# Mutating a minibinder against a Bacteroidota STAS/SEC14 domain-containing protein

The binder covered a mostly helical surface of the target, a STAS/SEC14 domain-containing protein from a Bacteroidota bacterium. The patch was largely nonpolar, with an adjoining loop and several charged residues.

Target sequence: MNHSFEINHEKKYIHYRHSGTIERQDVRRAWEQLILMPEFSRENYNLISDYRDAKFAFTTKDIPIVDSFLISLKDILKDKRNAVIVDGPNETLFSLMYETTASKKLDFHIKTFTTLESAINFLL

Starting minibinder, 81 residues: MILEKELEINGKKYTLRVELSEDDRKFLEEVAEESVGLVTRAAEPYGDSLSDEEIAKMAEKAILFISEFKIEPLKVTVEEN

Predicted complex (target, then binder):
């Protein structure tokens, strides 16, 4: 399992990093761990989702499944920011699809970046 | 039926051609327009490194997503103008 969480208590964000080939169930497992962290679930820390070393093995048919899961978490996600960092056109496209879902169905502010600096600035 | 849409990515213009079996032109035009926007945003950071085939595959995925899987294109092609 090629994911990790680092907590920045000063800036109040969690840096989630995931590397390698990522399937839908891998993303689900990472989210299940994240929501157990009180910094995210109770203390309103924001999120960096760092996929710069990853390749998504998703199909478009996986999107409704992930969307359903995120909608079930809407109370935890409310007013939070998620800065997604990607390095590839396929991963960027899927990240923009998640932005669209979040904008239409959730109060969860997702934005897509290609650099860590811009991602951190979105959270400040 | 075939829908044509213009794409512009970092000043380069392309023609997207989407072959469809559905006759509802108004719905199809709206899906295509939103799909072009999504592809353009996704492609922008990668500039000239994308082939026409890669852009077409992105467009196919965007059309499926934007239409909520109500439209499955028979064929999607892209040609640089």
């Amino acid at each position: 399992m090629n994911h990790s969480f680092e907590i920045n208590h000063e800036k109040k964000y969690i840096h989630y990093r995931h590397s390698g080939t990522i399937e839908r169930q891998d993303v689900r497992r990472a989210w299940e761990q994240l929501i157990l962290m009180p910094e995210f679930s109770r203390e309103n820390y924001n999120l960096i989702s760092d996929y710069r070393d990853a390749k998504f093995a998703f199909t478009t048919k996986d999107i409704p499944i992930v969307d359903s899961f995120l909608i079930s978490l809407k109370d935890i996600l409310k007013d939070k920011r998620n800065a997604v960092i990607v390095d590839g056109p396929n991963e960027t496209l899927f990240s923009l699809m998640y932005e669209t879902t979040a904008s239409k169905k959730l109060d969860f502010h997702i934005k897509t970046f290609t650099t860590l600096e811009s991602a951190i600035n979105f959270l400040l | 039926m075939i829908l044509e849409k213009e794409l512009e990515i970092n000043g380069k213009k392309y023609t997207l051609r989407v072959e469809l079996s559905e006759d509802d032109r108004k719905f199809l035009e709206e899906v295509a327009e939103e799909s072009v926007g999504l592809v353009t945003r996704a492609a922008e950071p990668y500039g000239d490194s994308l082939s026409d085939e890669e852009i077409a595959k992105m467009a196919e995925k965007a059309i499926l997503f934007i239409s909520e899987f109500k439209i499955e294109p028979l064929k999607v092609t892209v040609e640089e103008n």

All structures and binding outcomes here were computational predictions, untested by experiment.

At the start, the binder's first helix laid Leu38, Arg41 and Ala42 across target Thr92, Leu93, Leu96 and Met97, while binder Tyr46 met the target loop at Asp87 and Gly88. Met58, Lys61 and Phe65 in the binder's second helix, with Phe69 beyond it, extended the footprint from target Pro89 to the helix bearing target Thr60, Ile63 and Pro64. Each mutant was built on the best binder so far, called the template.

## 1. Arg41 to Met, Met58 to Phe

With the starting design as the baseline, Arg41 to Met plus Met58 to Phe sharply lowered predicted affinity. No reliable binding pose emerged. In the first helix, Arg41 had formed a salt bridge to target Glu99, which methionine cannot make. In the second, a rigid ring may have fitted poorly where flexible Met58 had met target Pro89 and Leu93. The two effects could not be separated.

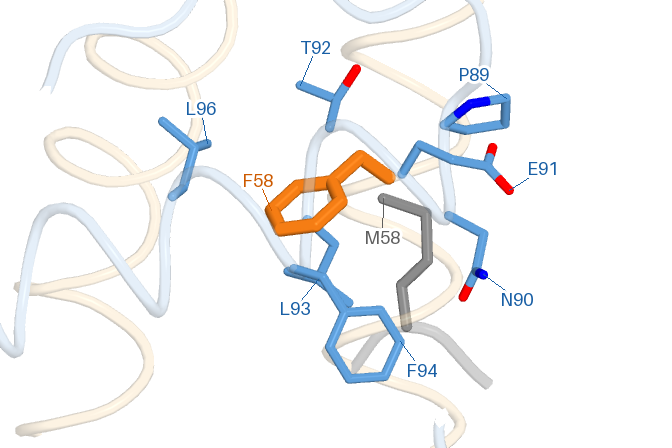
Met58 to Phe, overlaid on the template's pose, with the old side chain gray, the new one orange and target residues, including Pro89 and Leu93, blue. The close-ups each come from a single predicted structure, whose polar contacts are dashed; the text counts only contacts that most of the models share.

## 2. Leu64 to Phe, Glu72 to Gln

Carrying Leu64 to Phe and Glu72 to Gln, the binder formed a stronger predicted interaction than the template did. Leu64, in the second helix, had only grazed target Thr60, whereas Phe64 rested against both Thr60 and Pro64, plausibly because a ring offers a broader face. Loop residue 72 went from no lasting contact to brushing Thr60. Binder Lys61 also gained target Phe94, and binder Phe69 shifted toward target Asp67. Both mutations entered the template.

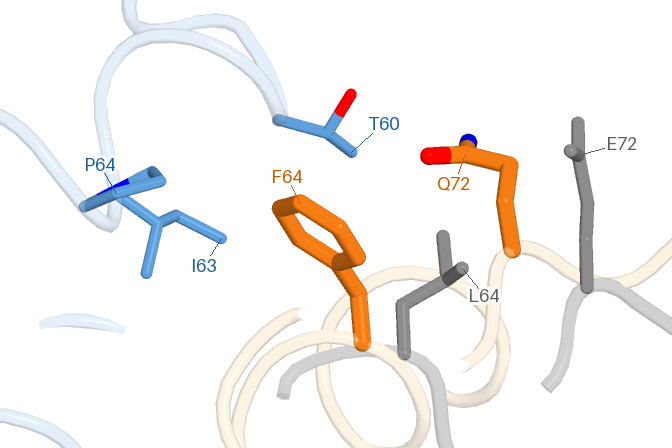
Leu64 to Phe and Glu72 to Gln, with target Thr60, Ile63 and Pro64.

## 3. Leu50 to Arg, Phe65 to Leu

With Leu50 to Arg and Phe65 to Leu installed, the mutant was predicted to be a far inferior binder. It could not be placed reliably on the target. Arginine put a charge where loop residue Leu50 had covered target Pro89, and leucine removed the second-helix ring that had spanned target Ile63, Met97 and Thr100. Either could have spoiled nonpolar packing, and neither was kept.

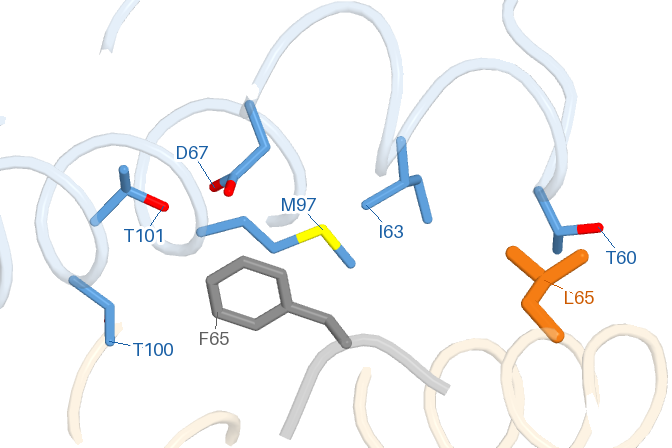
Phe65 to Leu, overlaid on the template's pose, with target Ile63, Met97 and Thr100.

## 4. Phe64 to Gln

Against the template, Phe64 to Gln lowered computed affinity. Glutamine still met target Thr60 but no longer Pro64, suggesting that a polar amide was a poor partner for the proline ring. Binder Glu34 also lost its salt bridge to target Lys104, and packing against target Leu93 and Thr100 thinned. Phe64 stayed.

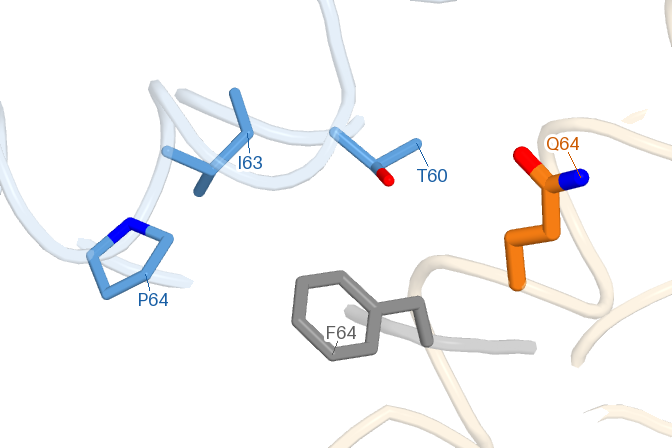
Phe64 to Gln, with target Thr60, Ile63 and Pro64.

## 5. Lys61 to Pro, Phe65 to Met

The binder bearing Lys61 to Pro and Phe65 to Met had a much weaker modelled interaction than the template. It found no convincing pose and was dropped. Lys61 had hydrogen-bonded to target Asn90 and lain along target Ile63, Leu93 and Phe94. Proline cannot donate that bond and can distort a helix, while methionine lacks the flat face of Phe65, so both second-helix mutations were possible causes.

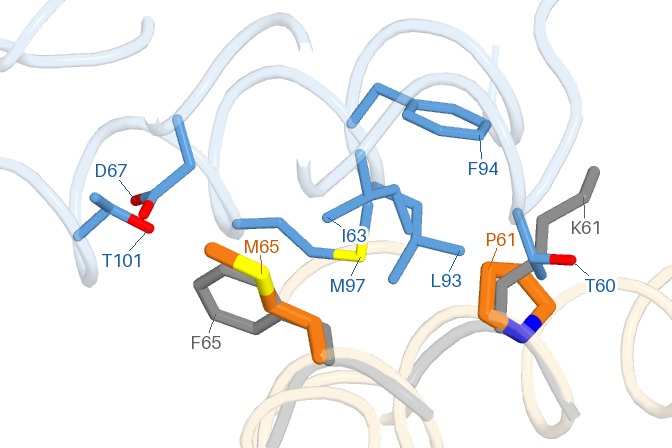
Lys61 to Pro and Phe65 to Met, with target Ile63, Leu93, Phe94 and Met97.

## 6. Lys61 to Pro

With only Lys61 to Pro in place, the mutant was expected to be a much poorer binder. Proline sat against target Thr60 and Leu93, but the bond to target Asn90 disappeared, and binder Phe69 left target Pro64 and Asp67. Proline alone was therefore enough to damage this template, although that did not clear Met65 in the preceding mutant. The template was unchanged.

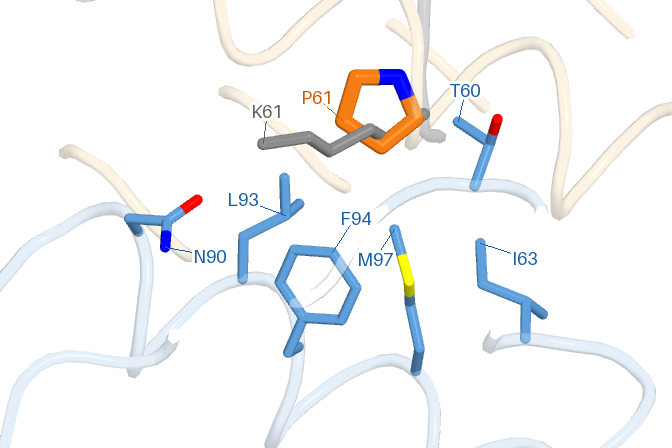
Lys61 to Pro, with target Thr60, Asn90, Leu93 and Phe94.

## 7. Tyr46 to Ile

Relative to the template, Tyr46 to Ile greatly reduced predicted affinity. No dependable pose remained. From the first helix, Tyr46 had lain over target Asp87, Gly88, Pro89 and Thr92, hydrogen-bonding to Thr92 and the Gly88 backbone. Isoleucine has neither the ring nor the hydroxyl, so hydrophobicity alone seemed insufficient for this partly polar site. Tyrosine was retained.

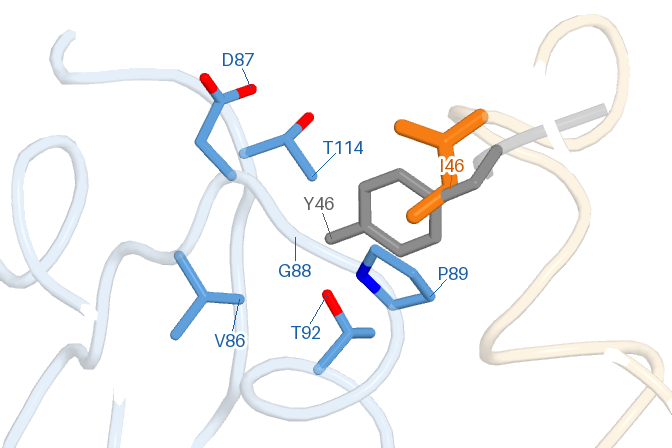
Tyr46 to Ile, with target Asp87, Gly88, Pro89 and Thr92.

## 8. Phe64 to Leu

Carrying the reversion Phe64 to Leu, the binder made a weaker computed interaction than the template. Leucine reached target Thr60 but not Pro64, and binder Phe69 traded target Asp67 for Thr60. Because Gln72 was still present, this mutant isolated the benefit of Phe64, which was kept.

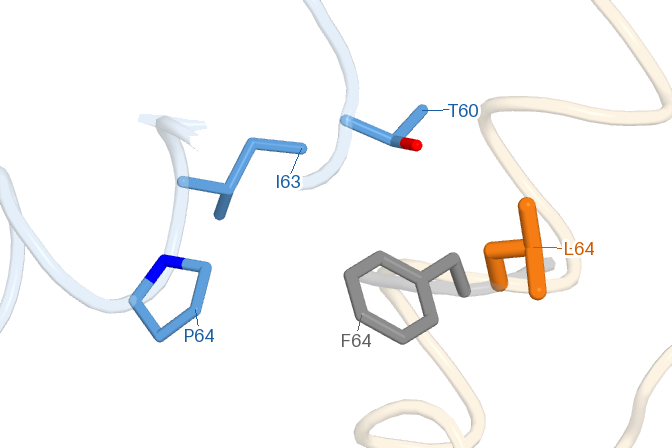
Phe64 to Leu, with target Thr60, Ile63 and Pro64.

## 9. Leu50 to Val

With Leu50 to Val installed, the mutant was predicted to be a superior binder. This loop position leaned on target Pro89 both before and after, while binder Phe64 gained target Ile63. The shorter side chain may have let the binder settle more closely without giving up its nonpolar contact. Val50 joined the template.

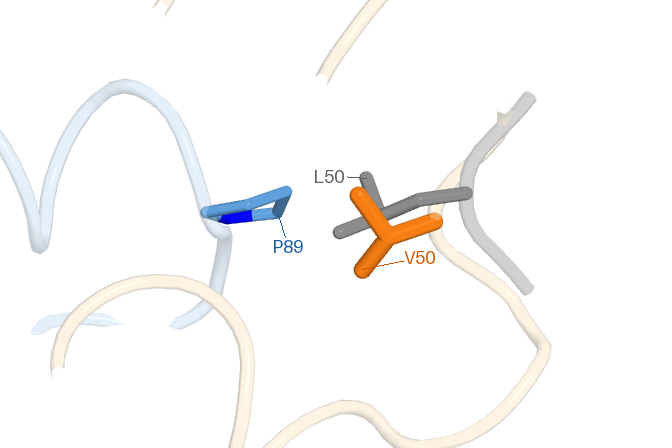
Leu50 to Val, with target Pro89.

## 10. Arg41 to Asn, Phe65 to Tyr

Taking the template as the baseline, Arg41 to Asn with Phe65 to Tyr steeply lowered modelled affinity. The mutant lacked a credible pose and was discarded. Short, neutral asparagine could not replace the salt bridge to target Glu99 and probably covered less of target Leu96. Tyrosine may have forced a hydroxyl into the nonpolar surroundings of target Ile63 and Met97. Neither mutation was tested alone.

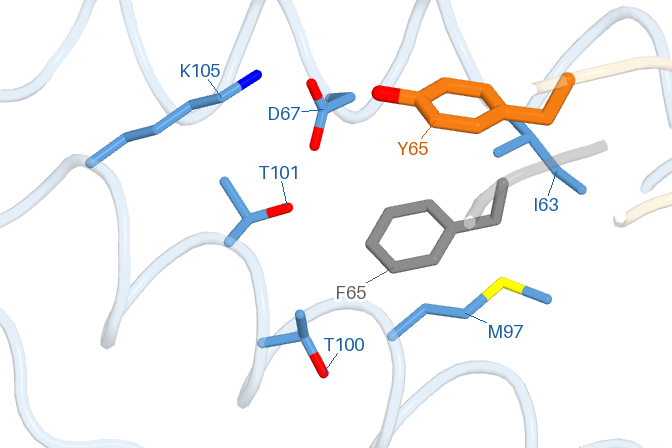
Phe65 to Tyr, overlaid on the template's pose, with target Ile63, Met97 and Thr100.

## 11. Lys26 to Asp

The binder carrying Lys26 to Asp formed a stronger predicted interaction than the template. Neither residue at this first-helix position touched the target consistently, and binder Lys61 and Phe64 actually lost packing around target Ile63 and Pro64. The contacts did not explain the gain, though the charge reversal might have acted at a distance. Asp26 was carried forward.

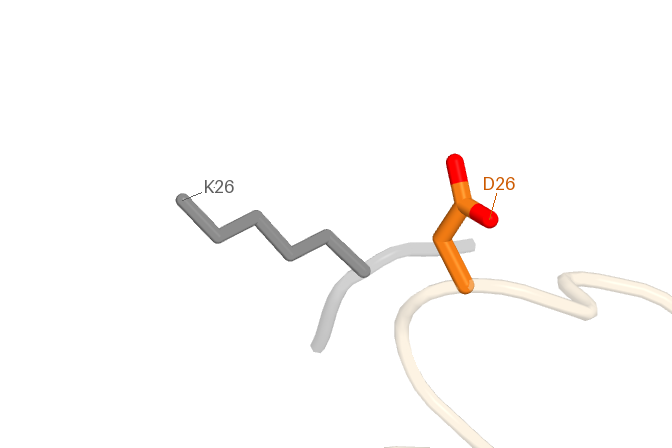
Lys26 to Asp, with no target residue near enough to draw.

## 12. Val50 to Leu

Once Val50 to Leu was introduced, the mutant was computed to be an inferior binder. Leucine still met target Pro89, while binder Pro45 gained target Thr114 and binder Lys61 lost target Phe94. That exchange suggested that the longer side chain shifted the binder's seating. Valine, favored now in two backgrounds, stayed.

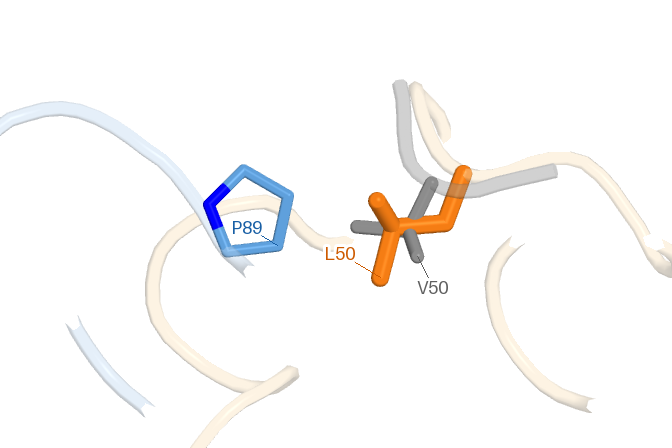
Val50 to Leu, with target Pro89.

## 13. Ala42 to Ser, Met58 to Trp

Compared with the template, Ala42 to Ser plus Met58 to Trp cut predicted affinity severely. No trustworthy pose was found. Ala42 had nestled against target Thr92 and Leu93 from the first helix, and Met58 against target Pro89 and Leu93 from the second. Added polarity, added bulk or both may have disrupted this shared patch. The pair was set aside.

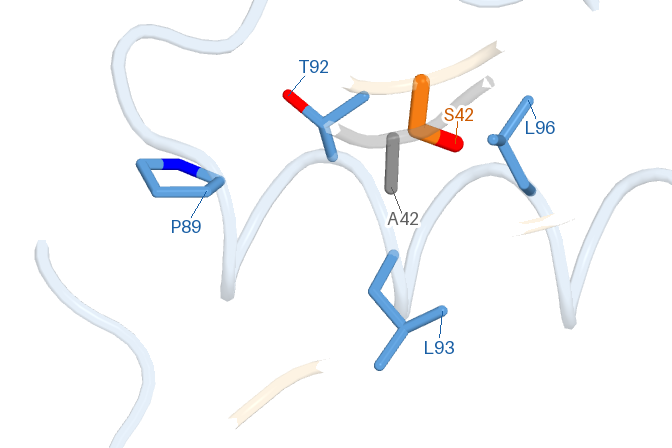
Ala42 to Ser, overlaid on the template's pose, with target Thr92 and Leu93.

## 14. Arg41 to Trp

Bearing Arg41 to Trp, the binder had a weaker modelled interaction than the template. Tryptophan preserved the packing against target Leu96 but gave up the salt bridge to target Glu99. Arginine was kept, and probably suited this spot because it offers both an aliphatic stem and a charged tip.

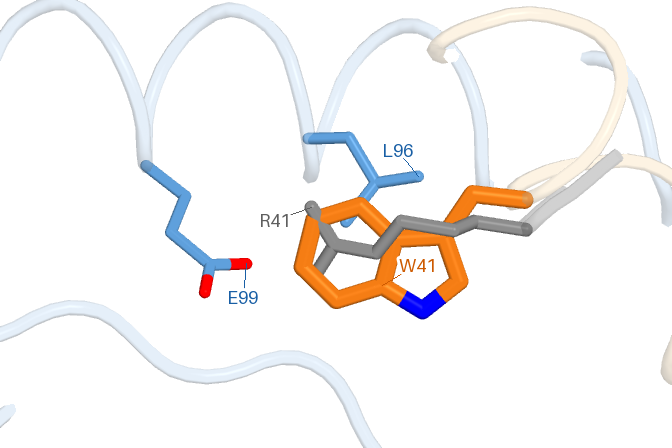
Arg41 to Trp, with target Leu96 and Glu99.

## 15. Ala62 to Trp

With Ala62 to Trp installed, the mutant was expected to be a far worse binder. In the second helix, alanine had only skimmed target Met97. Tryptophan pressed against it, but binder Leu38, Phe64 and Phe65 lost target Leu93, Thr60 and Thr100, respectively. The bulky indole seemed to wedge the surfaces apart, and Ala62 remained.

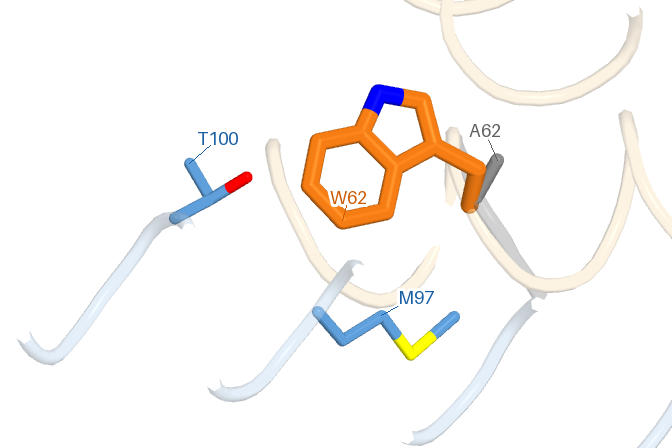
Ala62 to Trp, with target Met97 and Thr100.

## 16. Ile55 to Leu, Lys61 to Pro

With the template as the baseline, Ile55 to Leu together with Lys61 to Pro raised predicted affinity. Position 55, in the second helix, made no stable target contact either way. Pro61 gave up the bond to target Asn90 and only brushed the surface around target Leu93 and Phe94. Meanwhile, binder Phe64 regained target Pro64 and binder Phe69 gained target Asp67, although binder Phe65 lost target Ile63.

The same proline had been costly in mutant 6, which lacked Leu55, Val50 and Asp26. Its effect apparently depended on that background, perhaps through how the helix positioned Phe69, but no mutant isolated the cause. Both mutations entered the template.

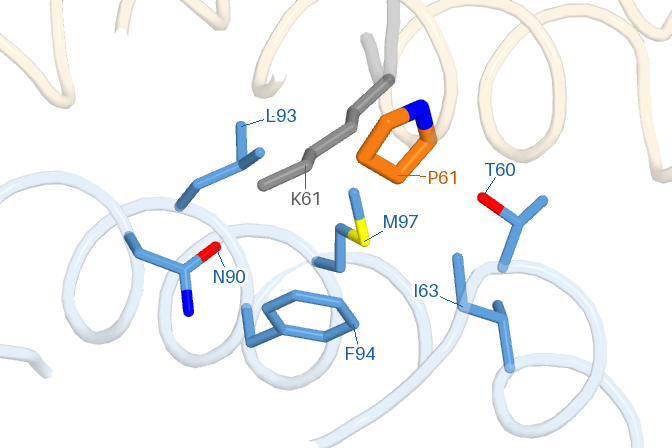
Lys61 to Pro, with target Thr60, Ile63, Asn90, Leu93 and Phe94.

## 17. Phe69 to Met

Carrying Phe69 to Met, the binder formed a far weaker computed interaction than the template. The loop phenylalanine had covered target Ile63, Pro64 and Asp67, whereas methionine lay against target Lys104 instead. Binder Tyr46 also lost its packing with target Thr92. A flexible chain seemed unable to hold the loop where the ring had, and Phe69 stayed.

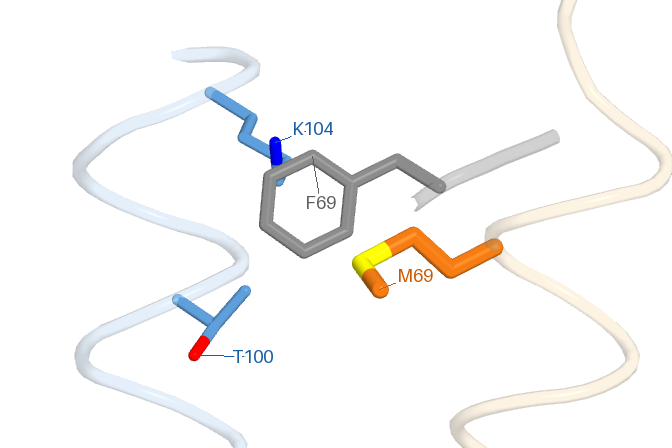
Phe69 to Met, with the template overlaid on the mutant's pose beside target Thr100 and Lys104.

## 18. Leu38 to Met, Val50 to Ile

With Leu38 to Met and Val50 to Ile in place, the mutant was predicted to be a poorer binder. Met38, in the first helix, still touched target Leu93, Leu96 and Met97, and Ile50 still met target Pro89. The unchanged contacts left the decline unexplained, though methionine's flexibility or isoleucine's extra bulk may have mattered. Neither mutation was adopted.

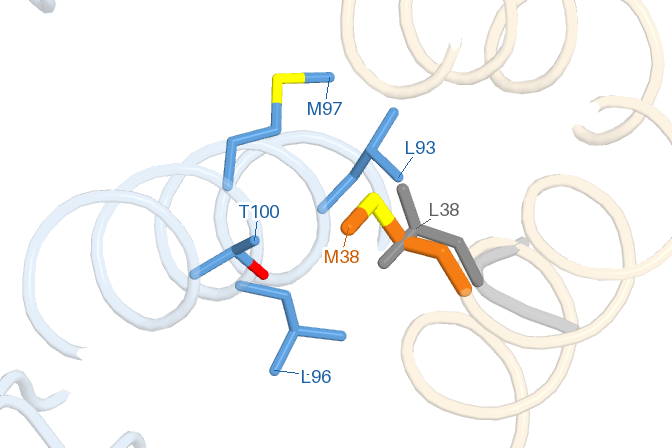
Leu38 to Met, with target Leu93, Leu96 and Met97.

## The final design and what the target wants

Mutant 16 was the best design overall, with a confidently modelled interface and far better predicted binding than the start. It carried Lys26 to Asp, Leu50 to Val, Ile55 to Leu, Lys61 to Pro, Leu64 to Phe and Glu72 to Gln.

Final sequence: MILEKELEINGKKYTLRVELSEDDRDFLEEVAEESVGLVTRAAEPYGDSVSDEELAKMAEPAIFFISEFKIQPLKVTVEEN

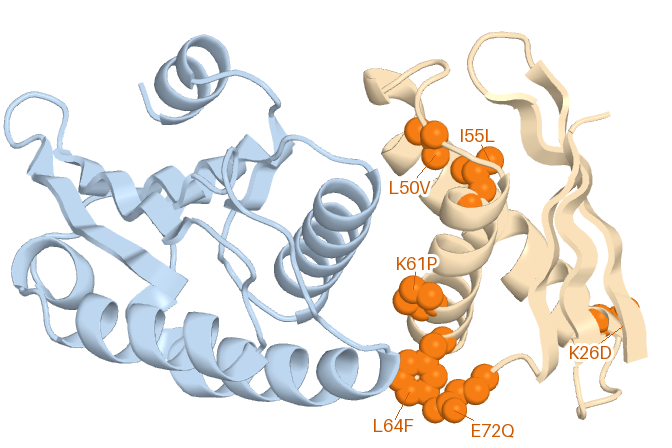
The final complex, with the target pale blue, the binder pale orange and side chains that differ from the start as orange spheres.

The predictions favored a binder with aromatic rings around a closely fitted nonpolar center. Binder Tyr46 supplied packing and hydrogen bonds around target Gly88 and Thr92, while binder Phe64 and Phe69 covered the helix around target Pro64. Binder Leu38, Ala42, Met58 and Phe65 covered the target from Pro89 to Thr100, though their replacements were tested only in double mutants. Compact valine was preferred at binder position 50, and arginine at 41, even though its salt bridge was absent from the final model. Away from the interface, aspartate was favored over lysine at 26.

The predictions argued against removing the rings at binder positions 46, 64 or 69, lengthening the side chain at 50, or placing a bulky one at 62. They supported proline at 61 only in the background containing Leu55, Val50 and Asp26.